The target is a bacterial ribosomal subunit interface protein.

Target sequence (residues named without a prefix): MQISVNTDKTIERTAGLEDHVKEVVKTALHRFGEHIGRVDVHLSEGNAQKSSDGDIRCMIEARVNGYQPIAVTDHDATLHQSIHGAADKLQRAIDSALGRLNDSKRHTSQPNFEEAEE

Starting antibody Fv (heavy chain H: and light chain L:, each numbered sequentially): VH: EVQLVESGGGLVQPGGSLRLSCAASGFKVKDLKMNWVRQAPGKGLEWVGEINSKARGGTTHYAESVKGRFTISRDDSKNSLYLQMNSLKTEDTAVYYCARQVYVFEPPIGQLVKYIPWGQGTTVTVSS VL: DIVMTQTPLSLSVTPGQPASISCKSSQSLTRRDGVVDLNWVLQKPGQSPQRLIYEASNRSSGVPDRFSGSGSGTDFTLKISRVEAEDVGVYYCMQILTPLTFGQGTKLEIK

Folding the sequences together gives this model.
């Protein structure tokens, strides 16, 4: 699993930030193993019109083997909350994508197995 | 590397005008909220005004003490921030700083934190 | 505007002795997520202000552990456990919600 971290111009990109984000994403996605190729994370400042508080946006795109890329977005006042919220959304989306792939495989394979039993 | 260098200060008579510049390197002034802050001799720090990033409309806001007399602008081609000061008063005598606003990652707390680094300042003296 | 009131305005301290500076804001500086948008900055003679403490209680990188910040809501304190000669300068509390406002400053001198 290769993870890249990018930021908007309003967020300074540092090795410390990148390492932190990569660790959170690795932990969140490790159970999917070889199903995940590349993961791209983009951090940005959220919509300033909605809040004078902090607003951190996290977008994560994952390349899931056998499926089109999945992208999710989450917002929160803090980095910690926005990354974990996006990671949670991504986990659910990957589960759903893998479920659809398994269902497609069963429908394609099942006619052959059923006829063999007859 | 990131730098902010203020210039254009000097001696000016009351009622005069002066234009301060803030040359930026290592980032684009259009991308960030920028501030002007001043410090009168022997006095504390005072916010003068701000200009929002271009993505947020480039809107300006000013301290009441300078509203109507000072104008903040930027020139994207020169990557510079400006403070046009008109109808100057003796109480405008100060060191003027430009500052940028960014988020930085602070490893001890694992969060992005708002940070406002400053330039070195330029001195304006308004006197007869 | 959020008014920042700082006391004392001047301190004269023997090296090795503690110092304490109070800052009060006219309204709460606490964000919805519980973060407090209060900085302490130090302006050493001939220099621009530099951040010491962010979010009321966190030391910036390179700041000695003899500096500590505390407080919440509207009442904040900066403490120096043992003042050293390099600590001379003017200390400001600064709120960063918007617009920026500053305490009056506390000038720290060595006896």
């Amino acid at each position: 699993m290769q993870i890249s971290v990018n930021t908007d111009k309003t967020i300074e990109r540092t090795a410390g930030l990148e390492d932190h984000v990569k660790e959170v994403v690795k932990t969140a996605l490790h159970r999917f193993g070889e199903h995940i190729g590349r993961v791209d994370v983009h951090l940005s400042e959220g919509n300033a019109q909605k809040s004078s508080d902090g607003d951190i946006r996290c977008m994560i795109e994952a390349r899931v083997n056998g499926y089109q890329p999945i992208a999710v977005t989450d917002h929160d006042a803090t980095l910690h909350q926005s990354i974990h919220g996006a990671a949670d959304k991504l986990q659910r989306a990957i589960d759903s994508a893998l479920g659809r792939l398994n269902d497609s495989k069963r429908h394609t394979s099942q006619p052959n197995f059923e006829e063999a039993e007859e | 590397e990131v730098q902010l260098v203020e210039s254009g200060g000097g001696l000016v008579q009351p009622g005069g005008s002066l234009r301060l510049s803030c040359a930026a390197s290592g980032f684009k002034v259009k991308d960030l909220k920028m501030n002007w802050v001043r410090q009168a001799p022997g006095k504390g720090l005072e916010w003068v005004g701000e200009i929002n990033s271009k993505a947020r409309g480039g809107t300006t806001h000013y301290a009441e003490s300078v509203k109507g007399r000072f104008t903040i602008s930027r020139d994207d081609s020169k990557n510079s921030l400006y403070l046009q000061m008109n109808s100057l008063k003796t109480e405008d005598t100060a060191v003027y700083y430009c500052a940028r606003q960014v988020y930085v990652f602070e490893p001890p707390i694992g969060q992005l934190v708002k940070y406002i680094p400053w330039g070195q300042g330029t001195t304006v003296t308004v006197s007869s | 505007d959020i008014v920042m009131t700082q006391t004392p305005l001047s301190l004269s301290v023997t090296p090795g002795q503690p110092a304490s500076i109070s800052c009060k804001s006219s309204q709460s500086l606490t964000r919805r997520d519980g973060v407090v948008d209060l900085n302490w900055v130090l302006q050493k003679p001939g220099q621009s202000p530099q951040r010491l403490i962010y979010e009321a209680s966190n030391r910036s990188s390179g700041v000695p552990d003899r500096f500590s910040g505390s407080g919440s809501g509207t009442d904040f304190t900066l403490k120096i456990s043992r003042v050293e000669a390099e600590d001379v300068g003017v200390y400001y509390c600064m709120q960063i919600l918007t617009p920026l406002t500053f305490g009056q400053g506390t000038k720290l001198e060595i006896k």

All structures and outcomes here are computed predictions, not measurements, and real binding may differ.

## Trial 1

Problem: In CDR-H3, H:Gln111 hydrogen-bonds to the backbone of target Leu79 and His80. What does H:p.Gln111Glu do?

Solution: Predicted affinity is far lower, and no reliable binding pose emerges. The added negative charge may be costly in this design, though no contacts confirm it.

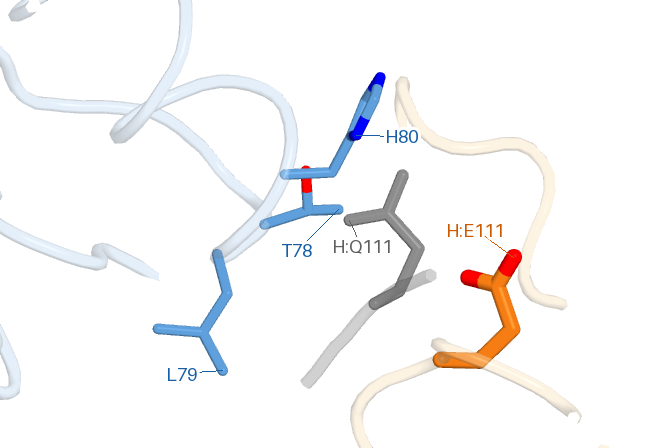
H:p.Gln111Glu, old side chain gray and new orange, with target Thr78, Leu79 and His80 in blue. The close-ups each come from a single predicted structure, whose polar contacts are dashed; some don't hold up in repeat predictions, and the text doesn't count them.

## Trial 2

Problem: H:Val102 rests on Glu12, H:Leu112 nestles against Ile11, Leu17, Ile56 and Leu79, and L:Arg32 grazes Ser51 and Asp53. How does H:p.Val102Arg + H:p.Leu112Phe + L:p.Arg32His fare?

Solution: The calculation strongly disfavors it and cannot place the antibody with confidence. Larger side chains may crowd the hydrophobic patch, but no single replacement can be blamed.

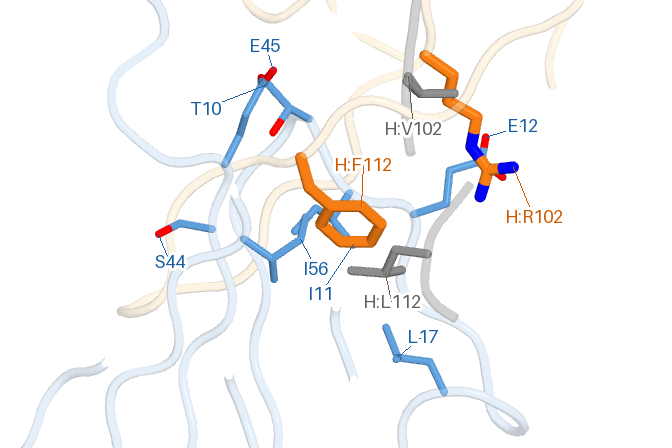
H:p.Leu112Phe + H:p.Val102Arg overlaid on the earlier pose, near Ile11, Glu12 and Leu17.

## Trial 3

Problem: H:Asp31 touches Lys9, and H:Leu112 occupies the hydrophobic patch. H:Tyr103 pairs its backbone with those of Thr10 and Glu12 while contacting Ile11, Glu45 and Ile56. What follows from H:p.Asp31Glu + H:p.Tyr103Phe + H:p.Leu112Asn?

Solution: The set is predicted to impair binding greatly, leaving the pose uncertain. Polar asparagine plausibly suits the patch poorly, although its effect is not isolated.

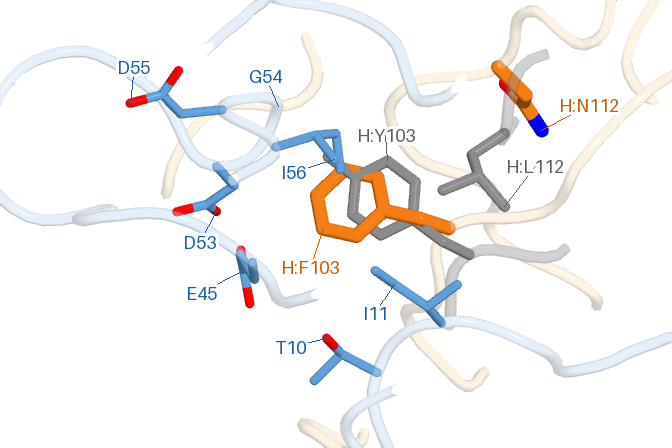
H:p.Tyr103Phe + H:p.Leu112Asn with Thr10, Ile11, Glu45 and Ile56.

## Trial 4

Problem: H:Arg56 in CDR-H2 forms a salt bridge with Glu45 and touches Ala48. H:Ile109 has no lasting target contact, and L:Leu97 brushes Ser52 and Asp53. What about H:p.Arg56Ala + H:p.Ile109Thr + L:p.Leu97Ile?

Solution: Predicted affinity is higher, and this becomes the running best. H:Ala56 only grazes Ala48, H:Thr109 makes no stable contact, and L:Ile97 settles against Ser52. H:Lys114, L:Arg31 and L:Asp37 gain hydrogen bonds to Ser52, which may explain the benefit of the combination.

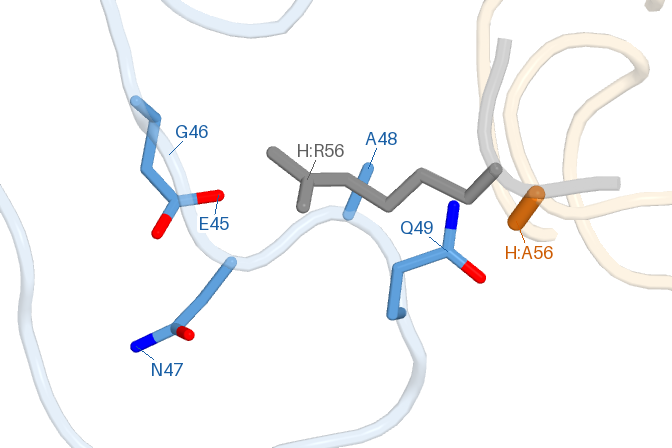
H:p.Arg56Ala with Glu45 and Ala48.

## Trial 5

Problem: H:Lys114 in CDR-H3 now hydrogen-bonds to Ser52. What is the effect of H:p.Lys114Gln?

Solution: It is strongly disfavored by the calculation. Glutamine merely skims Glu45, L:Arg31 loses its bond to Ser52, and L:Arg32 lets go of Asp53. Lysine's charge and reach may help organize this acidic region.

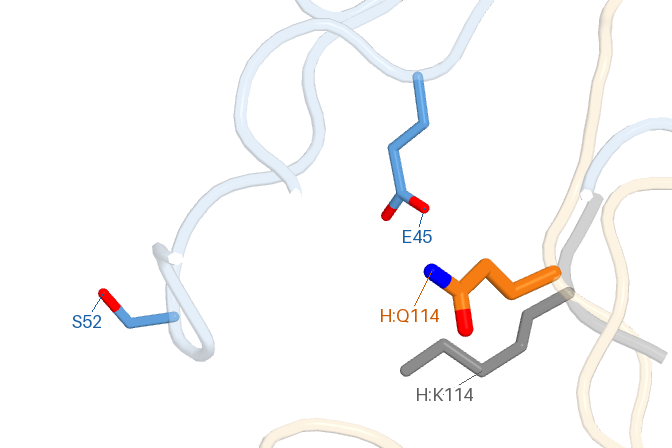
H:p.Lys114Gln with Glu45 and Ser52.

## Trial 6

Problem: L:Asp33 in CDR-L1 lies against Ala77. How does L:p.Asp33Arg compare?

Solution: It is predicted to improve binding and joins the running best. Arginine keeps Ala77, forms a salt bridge with Asp76 and hydrogen-bonds to Gln81. L:Arg32 gains salt bridges to Asp55 and Asp76, though some hydrogen bonds to Ser52 and Asp53 disappear, including that of H:Lys114. Positive charge probably complements this acidic surface.

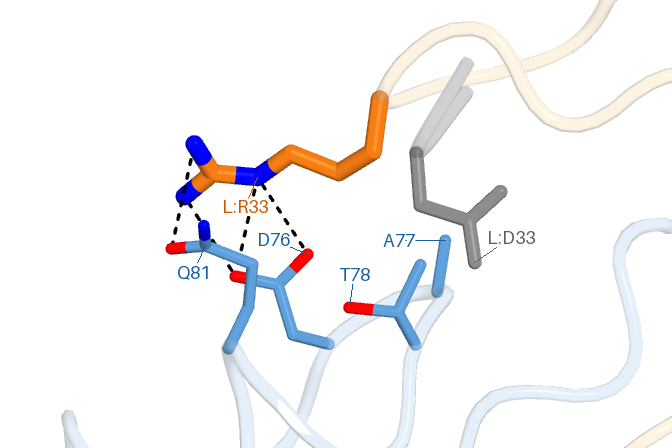
L:p.Asp33Arg with Asp76, Ala77 and Gln81, the old binder overlaid on the new pose.

## Trial 7

Problem: H:Val104 contacts Glu12, L:Arg31 contacts Asp53, and H:Phe105 lies against the helical residues Gly16, Leu17, His20 and Leu79. What does H:p.Val104Tyr + H:p.Phe105Gln + L:p.Arg31Lys do?

Solution: Predicted affinity is much lower, with no dependable pose. Losing the ring that covers the helices is one possible cause.

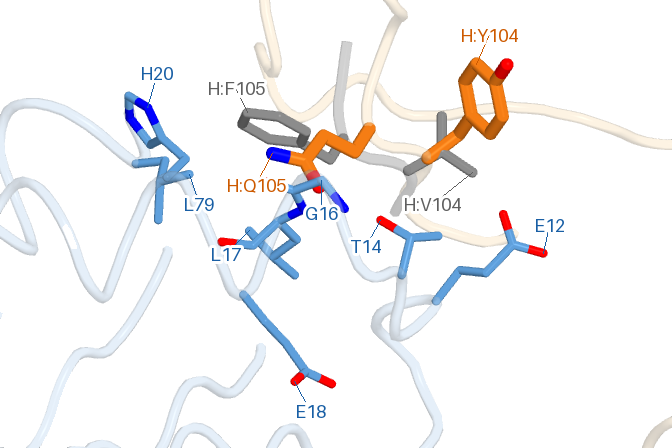
H:p.Phe105Gln + H:p.Val104Tyr overlaid on the earlier pose, near Glu12, Leu17 and His20.

## Trial 8

Problem: H:Leu32 touches Thr10, H:Phe105 covers the helices, and L:Arg32 pairs with Asp55 and Asp76. How does H:p.Leu32Gly + H:p.Phe105Leu + L:p.Arg32Ser fare?

Solution: The calculation heavily disfavors it and settles on no clear pose. Removing packing surface and salt bridges together probably costs too much.

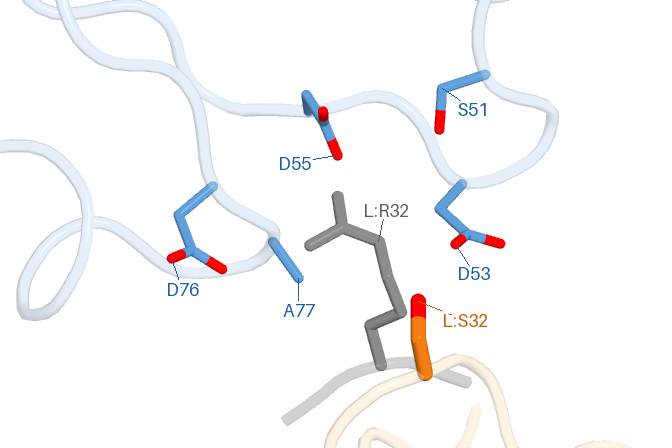
L:p.Arg32Ser overlaid on the earlier pose, near Asp55, Asp76 and Ala77.

## Trial 9

Problem: H:Phe105 sits on the helices, while L:Ile97 and L:Pro99 in CDR-L3 have no persistent target contact in the running best. What comes of H:p.Phe105Tyr + L:p.Ile97Arg + L:p.Pro99Tyr?

Solution: Predicted affinity is about the same, so the running best stays. H:Tyr105 keeps the same partners, suggesting that either ring fits. L:Arg97 grazes Ser52 and Asp53, and L:Tyr99 finds no steady partner.

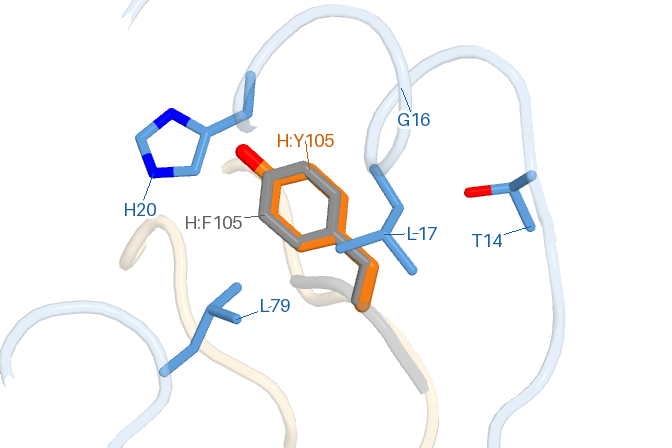
H:p.Phe105Tyr with Gly16, Leu17, His20 and Leu79.

## Trial 10

Problem: H:Asp31 touches Lys9, L:Arg31 touches Asp53, and H:Tyr103 runs alongside Thr10 to Glu12. What about H:p.Asp31Leu + H:p.Tyr103Gly + L:p.Arg31Lys?

Solution: This is predicted to impair binding severely, and the complex is poorly defined. Glycine removes the ring and may loosen the backbone pairing, though the other replacements could contribute.

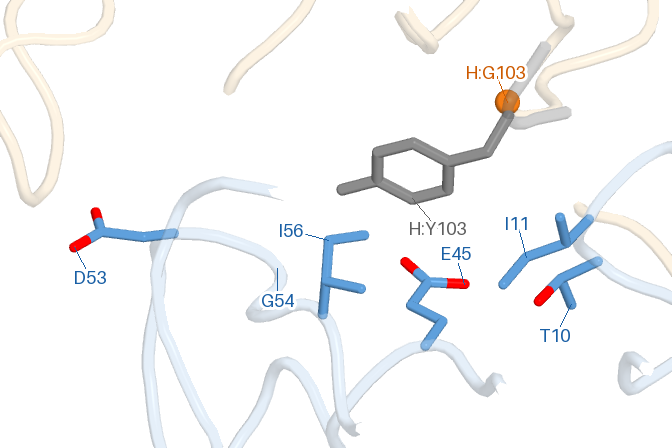
H:p.Tyr103Gly overlaid on the earlier pose, near Ile11, Glu45 and Ile56.

## Trial 11

Problem: L:Ile97 has no stable target partner. What does L:p.Ile97Arg do alone?

Solution: The calculation is essentially indifferent, and the replacement is not kept. Arginine only brushes Asp53, apparently too lightly to matter.

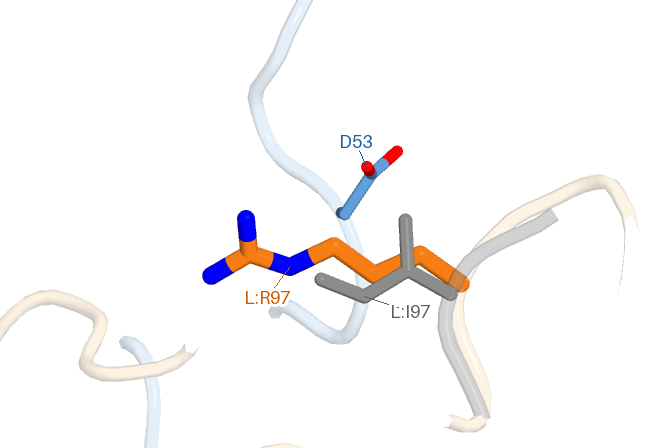
L:p.Ile97Arg with Asp53.

## Trial 12

Problem: H:Gln111 bonds to the Leu79 and His80 backbone, L:Arg33 engages Asp76, Ala77 and Gln81, and L:Ile97 remains unengaged. How does H:p.Gln111Glu + L:p.Arg33Asp + L:p.Ile97Arg compare?

Solution: Predicted affinity is roughly unchanged, and the running best stands. H:Glu111 retains the backbone bonds, so glutamate can fit here despite Trial 1. L:Asp33 touches only Ala77, and L:Arg32 loses its salt bridges. In possible compensation, L:Arg97 forms a salt bridge with Asp53 and H:Lys33 hydrogen-bonds to Gln49.

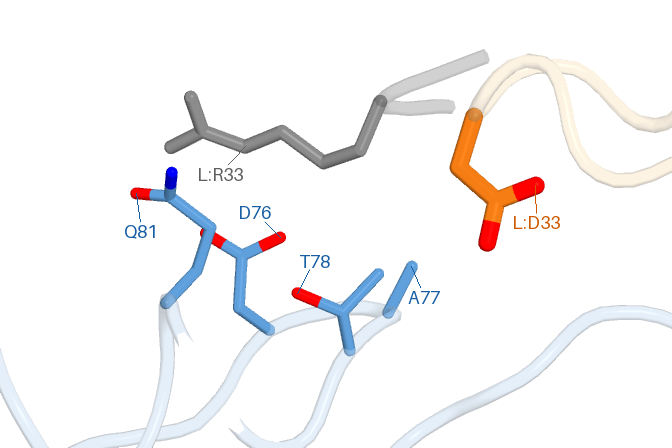
L:p.Arg33Asp with Asp76, Ala77 and Gln81.

## Trial 13

Problem: H:Ala56 now makes no lasting target contact. What follows from the reversion H:p.Ala56Arg?

Solution: Binding is predicted to change little, so alanine stays. Arginine regains Ala48 and the Glu45 salt bridge and bonds to the Gly46 backbone, while L:Arg32 loses Ala77. The contacts do not clearly explain the absence of a gain.

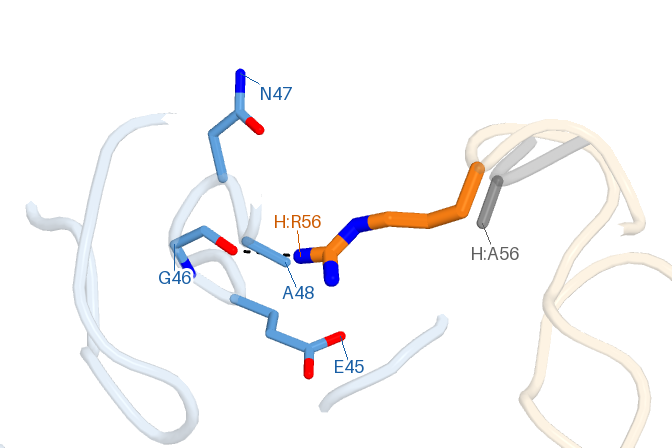
H:p.Ala56Arg with Glu45, Gly46 and Ala48.

## Trial 14

Problem: H:Leu112 sits among Ile11, Leu17, Ile56 and Leu79. What does H:p.Leu112Phe do alone?

Solution: It is strongly disfavored by the calculation. Phenylalanine keeps those partners and also reaches Leu43, so the contacts alone do not explain the drop. The rigid ring may fit less comfortably than leucine.

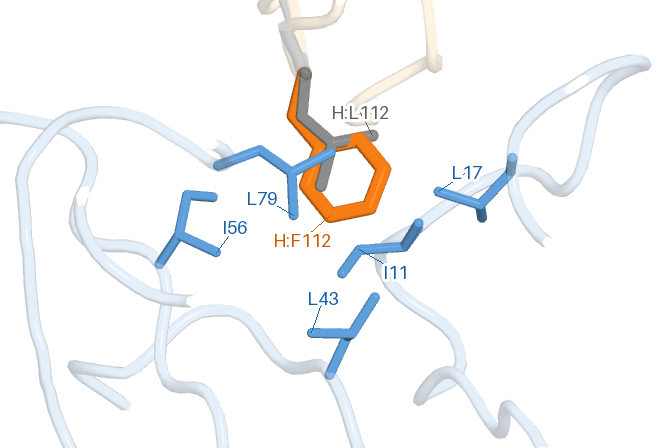
H:p.Leu112Phe with Ile11, Leu17, Leu43, Ile56 and Leu79.

## What the target wants

The overall best carries H:p.Arg56Ala + H:p.Ile109Thr + L:p.Leu97Ile + L:p.Asp33Arg, with predicted affinity far higher than at the start.

Final sequence: VH: EVQLVESGGGLVQPGGSLRLSCAASGFKVKDLKMNWVRQAPGKGLEWVGEINSKAAGGTTHYAESVKGRFTISRDDSKNSLYLQMNSLKTEDTAVYYCARQVYVFEPPTGQLVKYIPWGQGTTVTVSS VL: DIVMTQTPLSLSVTPGQPASISCKSSQSLTRRRGVVDLNWVLQKPGQSPQRLIYEASNRSSGVPDRFSGSGSGTDFTLKISRVEAEDVGVYYCMQIITPLTFGQGTKLEIK

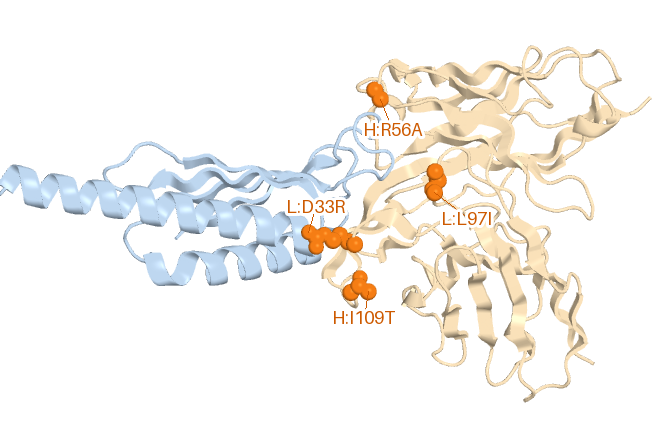
The final complex, target pale blue and binder pale orange, with side chains changed from the start as orange spheres.

The predictions favor a CDR-H3 with leucine at H:112 in the hydrophobic patch, an aromatic ring at H:105 against the helices, and H:Tyr103 paired with the target backbone. The evidence for H:103 and H:105 comes only from combined replacements. The predictions also favor keeping H:Lys114 and a hydrogen-bonding side chain at H:111, most safely glutamine.

Around this core, they favor positive charge facing the target's aspartates, chiefly L:Arg32 and L:Arg33 near Asp55 and Asp76, while H:56 and L:97 are more permissive. They argue against phenylalanine at H:112, against stripping away the CDR-H3 rings, and against assuming that extra contacts mean a better design.